This antibody Fv starts from the following VH and VL pair: VH: QVQLQQSGPELVRPGASVKMSCKASGYTFTFFVDHWVKQRPGQALEWIGMINSREGQTTLNQKFRGKATLNVDKSSNTAYMQLSSLTSEDSAVYYCARTQSLLMYWGQGTTLTVSS VL: DIQMTQSPASLSASVGETVTITCRASENINDYLTWYQQKQGKSPQLLVYNTDILAEGVPSRFSGSGSGTQFSLKINSLQPEDFGGYFCQHHLTATLTFGGGTKLEVK
The target is the N-terminal domain of a NifU-type iron-sulfur cluster assembly protein from Gammaproteobacteria: MEYWEQKPRFEIKEDGTIVSRMGTQTNCGGIASIRVRLARTTGTGITFCATQKPDWEGGKFGALVPGSAMPSSMREAVFEGAQAAYQRLGLNEGFLFELIEALVHPSDARDSKFRLAGEQAFTRWIEQQA

Here is the predicted structure of the unmutated complex.
Amino acid sequence: MEYWEQKPRFEIKEDGTIVSRMGTQTNCGGIASIRVRLARTTGTGITFCATQKPDWEGGKFGALVPGSAMPSSMREAVFEGAQAAYQRLGLNEGFLFELIEALVHPSDARDSKFRLAGEQAFTRWIEQQA
Amino acid sequence: QVQLQQSGPELVRPGASVKMSCKASGYTFTFFVDHWVKQRPGQALEWIGMINSREGQTTLNQKFRGKATLNVDKSSNTAYMQLSSLTSEDSAVYYCARTQSLLMYWGQGTTLTVSS
Amino acid sequence: DIQMTQSPASLSASVGETVTITCRASENINDYLTWYQQKQGKSPQLLVYNTDILAEGVPSRFSGSGSGTQFSLKINSLQPEDFGGYFCQHHLTATLTFGGGTKLEVK
Repeated sequence: MEYWEQKPRFEIKEDGTIVSRMGTQTNCGGIASIRVRLARTTGTGITFCATQKPDWEGGKFGALVPGSAMPSSMREAVFEGAQAAYQRLGLNEGFLFELIEALVHPSDARDSKFRLAGEQAFTRWIEQQA
Repeated sequence: QVQLQQSGPELVRPGASVKMSCKASGYTFTFFVDHWVKQRPGQALEWIGMINSREGQTTLNQKFRGKATLNVDKSSNTAYMQLSSLTSEDSAVYYCARTQSLLMYWGQGTTLTVSS
Repeated sequence: DIQMTQSPASLSASVGETVTITCRASENINDYLTWYQQKQGKSPQLLVYNTDILAEGVPSRFSGSGSGTQFSLKINSLQPEDFGGYFCQHHLTATLTFGGGTKLEVK
């Protein structure tokens, strides 16, 4: 409980990656935590990718997993959330959204919270772009 | 938190135009999305349109094309809506609302009365 | 356009009762549903965003649920300050659509 409740919902790390968290373990609505990288690109739309770690050997319950190793429905939900934010904000530029890693809680992870985490990551990042 | 202050009430004649403002203060960002919403007495809210502060990209409800024009002034953190060719059907309270960090913040509303 | 159908339009209840208000979307909006309270003559006040996340300062007697096309707002142990207007709104797209509203009145 205290672990999740003490961490901010959104932060930009020193390496420029973004952490986005939704929900708490005590609210029964589910939890999600992702780390992503966002960048401007040419064209329009968001290009999505997920980080692979070739020497990753499988995580234990509650451990961080690379984006490519997330359950596919949760990974797609993150991308759906970011895409929805893009459309809702009326944007017509190009971006790259890389899902680097996630904390997938063994019992409390929910697609809906990963969708909102993706939405938050993109929305709050774009707000800070000049 | 952001606070939205809308311009004061307007009493105008049919056929005129009116321009309303919505000024943001407090904790704000240079990128923002501003929405305008109409509410006639006792009726549901009706979305007019939105504008973002990035190049002034605008999306309007088709019912308000030709009626409403949206603009932003990033330097003053102010959004504007102009309504033209006013009729009694335009008498309503008009809200501005701003999405910031996933939350929508609402102004206090501007009452427009179109009277012959 | 996505239509939001809200029911009931009017609801009478006593303090201490539990009430439920519903919204139906004309198409799948995933979890992109927000609930507002609106007192007469006032601007909307956020209650629940994205289906089930309470806004800061909103009492825990309020809760939201649903997904897809069917959503509910529940108010447990109704308090005197809870009487007023309630409406839903989807935020799936840039085009916002609002429910028709529910007047919650003291019996």

Residues are numbered sequentially along each chain, so the CDR positions won't match Kabat. The site combined target helix residues between Glu80 and Leu89 and between Ser112 and Gln128 with the loop from Gly90 to Glu93. It was rich in charge: Arg88, Lys113, Arg115 and Arg124 on one side of the ledger, Glu93, Glu119 and Glu127 on the other, with Leu89, Leu91 and Leu116 as greasy spots. Everything below, structures and outcomes alike, was computed by a model; nothing was measured at the bench.

The first design carried VH R54Y, VL Y49D and VL A94S. VH Arg54, in CDR-H2, paired with target Glu93 although target Arg40 was close by. VL Tyr49, a framework residue, hydrogen-bonded target Arg9, and VL Ala94 in CDR-L3 sat against target Arg88. This design is predicted to bind worse than the starting baseline, which stayed in place. Tyr54 still touched Glu93 and gained a hydrogen bond to Arg40, but an uncharged tyrosine can't form a salt bridge, which may be part of the cost. Asp49 made no lasting contact, while Ser94 stayed on Arg88.

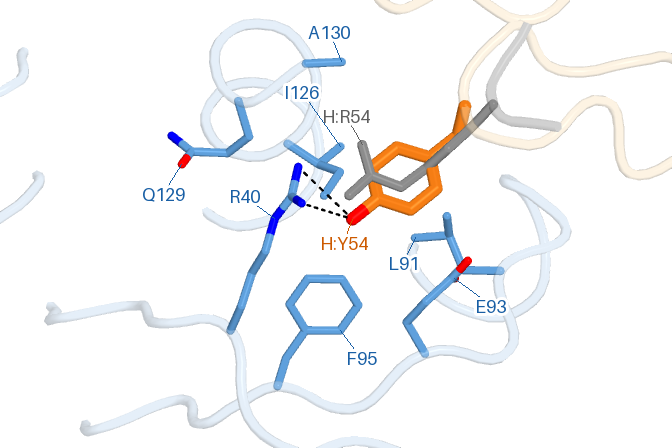
Close-up of VH R54Y, with the old side chain in gray, the new one in orange and target residues in blue, including Arg40 and Glu93. In every panel, a dashed line is a polar contact in that particular model; the description keeps to bonds found in a majority of the models.

Next came VH N52L, VH Q100N and VL D31Y. The side chain of VH Asn52 (CDR-H2) hydrogen-bonded the backbone of target Leu89 and Gly90. VH Gln100 (CDR-H3) only grazed target Glu127, and VL Asp31 (CDR-L1) formed a salt bridge with target Arg115. Predicted affinity is much lower than the baseline's, and the model settled on no reliable arrangement of the complex, so the new contacts can't be read. One plausible factor is that leucine can't replace asparagine's hydrogen bonds, nor tyrosine aspartate's charge.

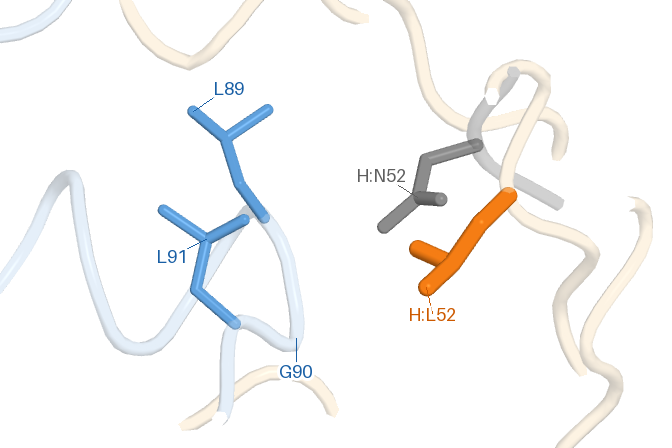
Close-up of VH N52L, with target residues Leu89, Gly90 and Leu91.

The third design combined VH N52T and L102W with VL N50R and D52T. Besides Asn52's bonds, this altered VH Leu102 (CDR-H3), nestled among target Leu116, Glu119, Gln120 and Thr123. In CDR-L2, VL Asn50 touched Leu116 and VL Asp52 paired with target Lys113. It comes out far behind the baseline in the prediction, again without a trustworthy pose. Tryptophan's bulk at 102 and the new positive charge at VL 50, near Lys113 and Arg115, are possible reasons, but four swaps together can't be untangled.

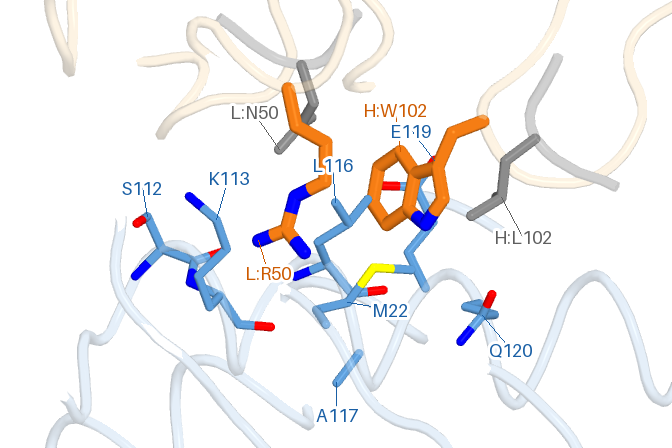
Close-up of VH L102W and VL N50R, laid onto the earlier design's pose, with target residues including Lys113, Leu116 and Glu119.

Then VH F29L was tried with VL H91I and L92F. VH Phe29 (CDR-H1) lay against target Glu127 and Gln128. In CDR-L3, the backbone of VL His91 hydrogen-bonded target Arg88, which VL Leu92 merely brushed. The design is predicted to bind worse than the baseline. Leu29 kept Glu127 but lost Gln128, and Ile91 no longer held its bond to Arg88. VL Tyr32 did pick up a hydrogen bond to Glu119, so the lost contacts offer only a partial explanation.

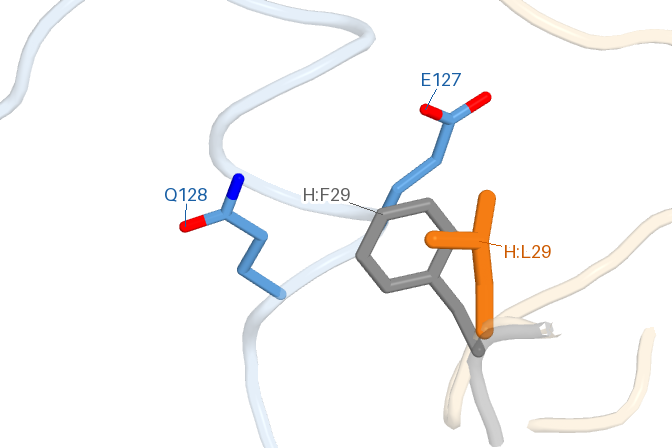
Close-up of VH F29L, with target residues Glu127 and Gln128.

VH R54S, VL H91W and VL A94I returned to the Glu93 salt bridge, the Arg88 backbone bond and the small Ala94 contact. Predicted affinity is far lower than the baseline's. Ser54 kept a hydrogen bond to Glu93 but not the charge pairing, which may have hurt. Trp91 kept the backbone bond and added contact with Arg88, while Ile94 moved over to target Gly90, so the contacts don't account for so large a drop.

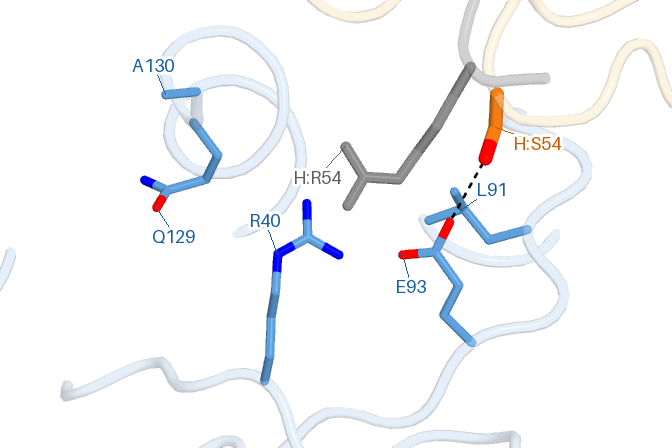
Close-up of VH R54S, with target residues including Arg40 and Glu93.

The next design changed only the light chain: D31Q, N50F and D52S. At stake were the Asp31–Arg115 and Asp52–Lys113 salt bridges and Asn50's contact with Leu116. It is predicted to bind much worse than the baseline, with no dependable pose to inspect. Two negative charges facing basic target residues were removed at once, which probably contributed, though Phe50's added size can't be excluded.

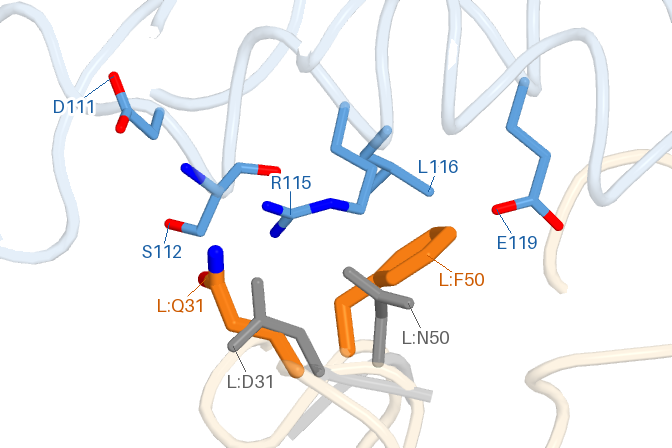
Close-up of VL N50F and D31Q, laid onto the earlier design's pose, with target residues including Ser112, Arg115 and Leu116.

VH F29V, VH S101D and VL Y32F followed. VH Ser101 (CDR-H3) touched target Arg124 and hydrogen-bonded Glu127 through both backbone and side chain; VL Tyr32 (CDR-L1) rested on target Ala84 and Arg115. This design comes out ahead in the prediction, and all three swaps passed into the new baseline. Asp101 formed a salt bridge with Arg124 and kept its backbone bond to Glu127, a likely charge benefit. Val29 still touched Glu127, and Phe32 added contact with Glu119. The gain belongs to the set, not to any one swap.

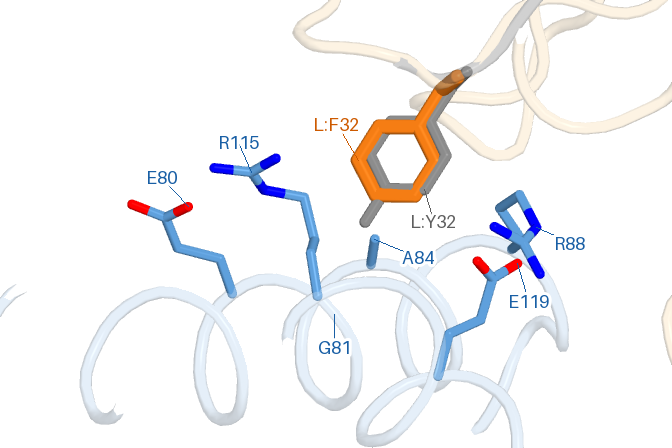
Close-up of VL Y32F, with target residues including Ala84, Arg115 and Glu119.

From there, VH T30K and Q100H were joined by VL H91D and T93N. VH Thr30 (CDR-H1) shared a backbone-to-backbone hydrogen bond with Glu127 and touched target Gln129. Gln100 still grazed Glu127, His91 held Arg88, and VL Thr93 (CDR-L3) scarcely reached Arg88. Predicted affinity is higher than the baseline's, so these four were carried forward too. Lys30 kept the backbone bond and spread over Gln128, Gln129 and Ala130, and His100 gained a hydrogen bond to Glu127. Lysine's longer side chain plausibly helped, as might Asp91's negative charge near Arg88.

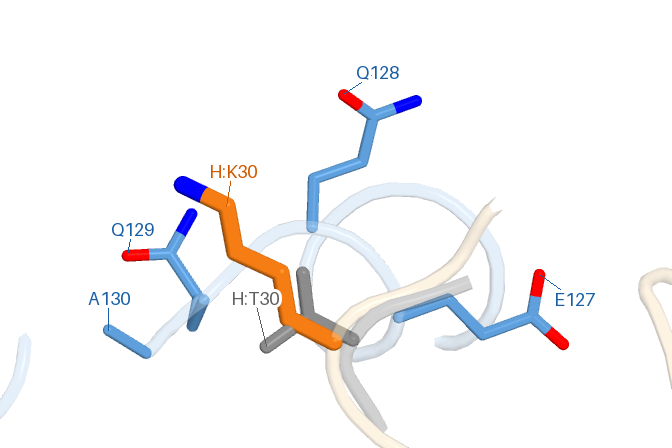
Close-up of VH T30K, with target residues Glu127, Gln128, Gln129 and Ala130.

VH T99S, VL D91S and VL A94P were put on this baseline. VH Thr99 (CDR-H3) hardly met Leu89 and Glu127, Asp91 had its backbone bond to Arg88, and Ala94 sat on Arg88. The prediction put this design level with the baseline, which was kept. Ser99 gained a hydrogen bond to Arg88, whereas Ser91 lost one and Pro94 shifted to target Gln87. Those gains and losses may have roughly cancelled.

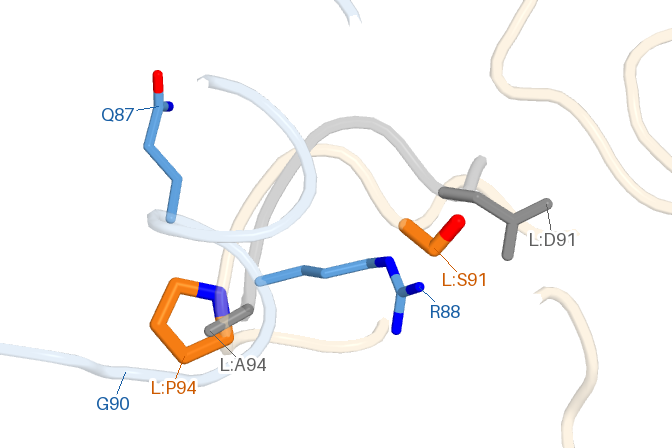
Close-up of VL A94P and D91S, with target residues Gln87, Arg88 and Gly90.

VH H100Q, VH D101S and VL A94P came next, touching His100's bond to Glu127, Asp101's salt bridges with Arg9 and Arg124, and Ala94's contact with Arg88. The design is predicted to bind worse than the baseline. Gln100 fell back to a glancing contact with Glu127. Ser101 hydrogen-bonded Glu127 but, being neutral, could not pair with the arginines, a reasonable suspect for the loss.

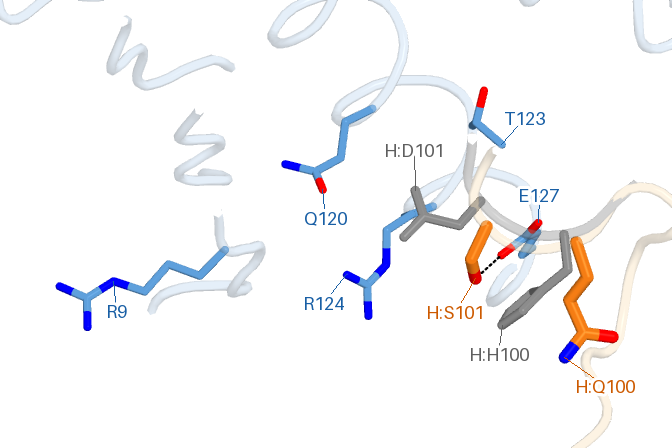
Close-up of VH D101S and H100Q, with target residues including Arg9, Arg124 and Glu127.

Another design held VH R54I, Q57N and L102I plus VL F32Y. Arg54 now also reached the backbone of Gln129 and Ala130, VH Gln57 (CDR-H2) hydrogen-bonded target Asn92, Leu102 filled its spot by Leu116, and Phe32 covered Ala84 and Arg115. It falls far behind the baseline in the prediction, with no pose worth interpreting. Isoleucine at 54 can't pair with Glu93, which may matter, but the other three swaps are equally open to blame.

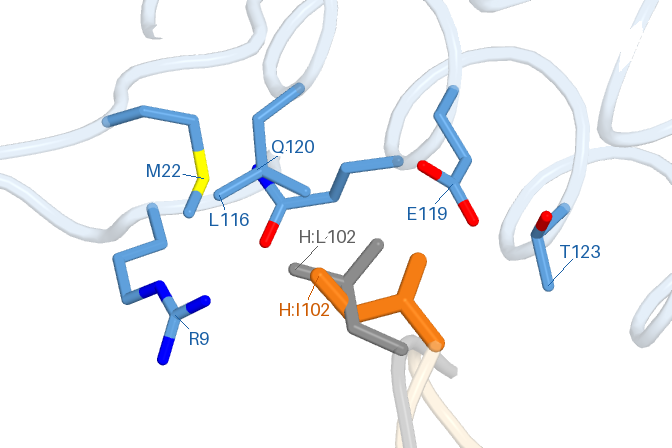
Close-up of VH L102I, with target residues including Met22, Leu116 and Glu119.

VH V29I, VL N93F and VL A94P altered Val29's contact with Glu127, Asn93's faint touch on Gln87 and Arg88, and Ala94's place on Arg88. Predicted affinity is lower than the baseline's. Ile29 and Pro94 both lost steady contact, while Phe93 settled on Gln87. The extra aromatic surface evidently didn't make up for the rest.

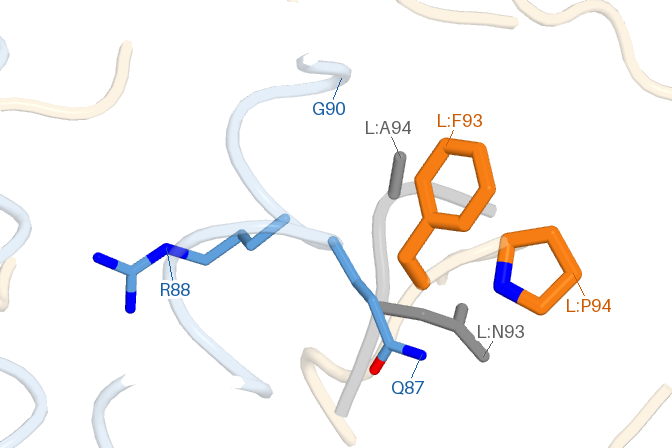
Close-up of VL N93F and A94P, with target residues Gln87, Arg88 and Gly90.

VH N52Q and Q57R were then paired with VL T51A. Asn52 and Gln57 had their hydrogen bonds to the 89–92 loop region, while VL Thr51 (CDR-L2) touched nothing steadily. The design is predicted to bind about as well as the baseline, which stayed put. Gln52 only skimmed Leu89 and Gly90, but the side chain of Arg57 bonded Gly90's backbone and lay on Asn92, perhaps compensating. Ala51 also made no steady contact.

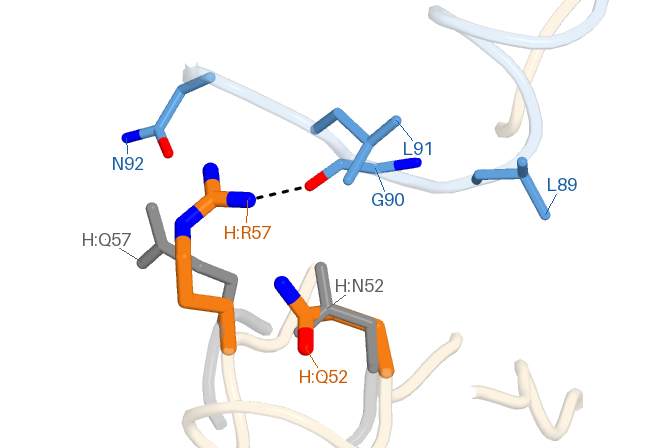
Close-up of VH N52Q and Q57R, with target residues Leu89, Gly90, Leu91 and Asn92.

The same VH N52Q and Q57R reappeared with VL N30I, whose asparagine (CDR-L1) rested on Arg115. This version is predicted to bind better than the baseline, and its three swaps were adopted. The two heavy-chain residues behaved as before, and Ile30 still rested on Arg115. Compared with the previous design, the difference lies in having N30I rather than T51A; isoleucine's larger nonpolar surface may have helped, though the listed contacts barely changed.

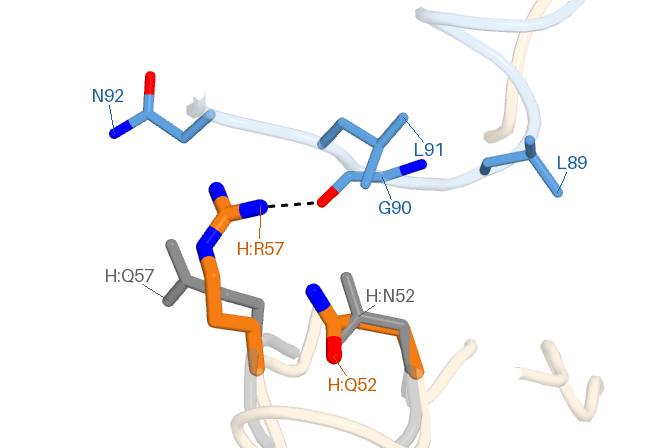
Close-up of VH N52Q and Q57R in the design with VL N30I, with target residues Leu89, Gly90, Leu91 and Asn92.

VH D101S, VL I30N and VL N93T were tried on that baseline, affecting the Arg124 salt bridge, the contact with Arg115 and Asn93's light touch. The design comes out behind in the prediction. Ser101 again bonded Glu127 without the salt bridge, Asn30 remained on Arg115, and Thr93 barely met Arg88. Losing the charge pair is a fair explanation, but I30N was reversed in the same step.

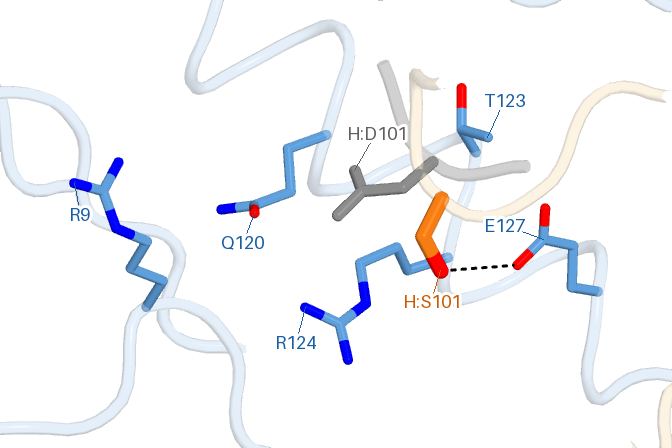
Close-up of VH D101S, with target residues including Arg9, Arg124 and Glu127.

The best design overall was therefore the one that brought in N52Q, Q57R and N30I, on top of the two earlier sets of swaps. Its predicted affinity is far higher than the starting design's: VH: QVQLQQSGPELVRPGASVKMSCKASGYTVKFFVDHWVKQRPGQALEWIGMIQSREGRTTLNQKFRGKATLNVDKSSNTAYMQLSSLTSEDSAVYYCARTHDLLMYWGQGTTLTVSS VL: DIQMTQSPASLSASVGETVTITCRASENIIDFLTWYQQKQGKSPQLLVYNTDILAEGVPSRFSGSGSGTQFSLKINSLQPEDFGGYFCQHDLNATLTFGGGTKLEVK

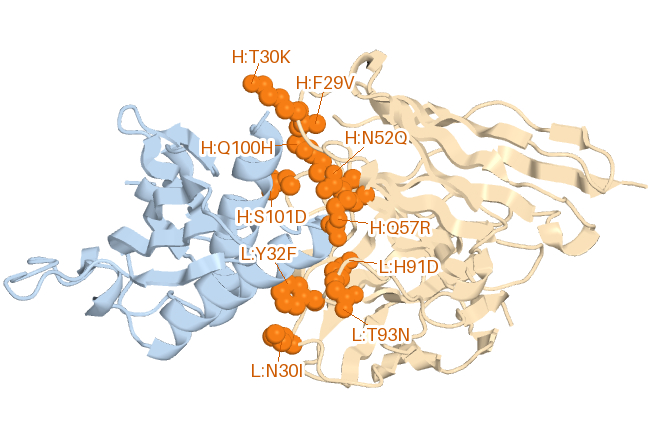
The whole final complex, with the target in pale blue, the binder in pale orange and the side chains that differ from the start as orange spheres.

As for what this target wants, the predictions favor matching its charges. Keep Arg at VH 54 for Glu93: Tyr, Ser and Ile all sat in losing designs, always with company. Asp at VH 101 faces Arg124, and both returns to Ser came out behind. Keep Asp at VL 31 for Arg115, since Tyr and Gln appeared only in heavily losing designs. VH 102 seems to want Leu in the pocket around Leu116; Trp and Ile both coincided with large losses. At VH 30 a long Lys suits the end of the last helix, and VH 29 did best with Val, not Leu or Ile. Near the 89–92 loop, polar side chains are the safer choice: Gln at VH 52 was tolerated alongside Arg57, while Leu and Thr went with collapses. On the light chain, Phe32 and Ile30 supply nonpolar surface beside Arg115, and a small Ala at 94 held up better than Ser, Ile or Pro, though Pro once broke even. Avoid Arg or Phe at VL 50, and don't give up charge pairs for bulk. Most of these swaps traveled in groups, so treat each as a lead to test singly.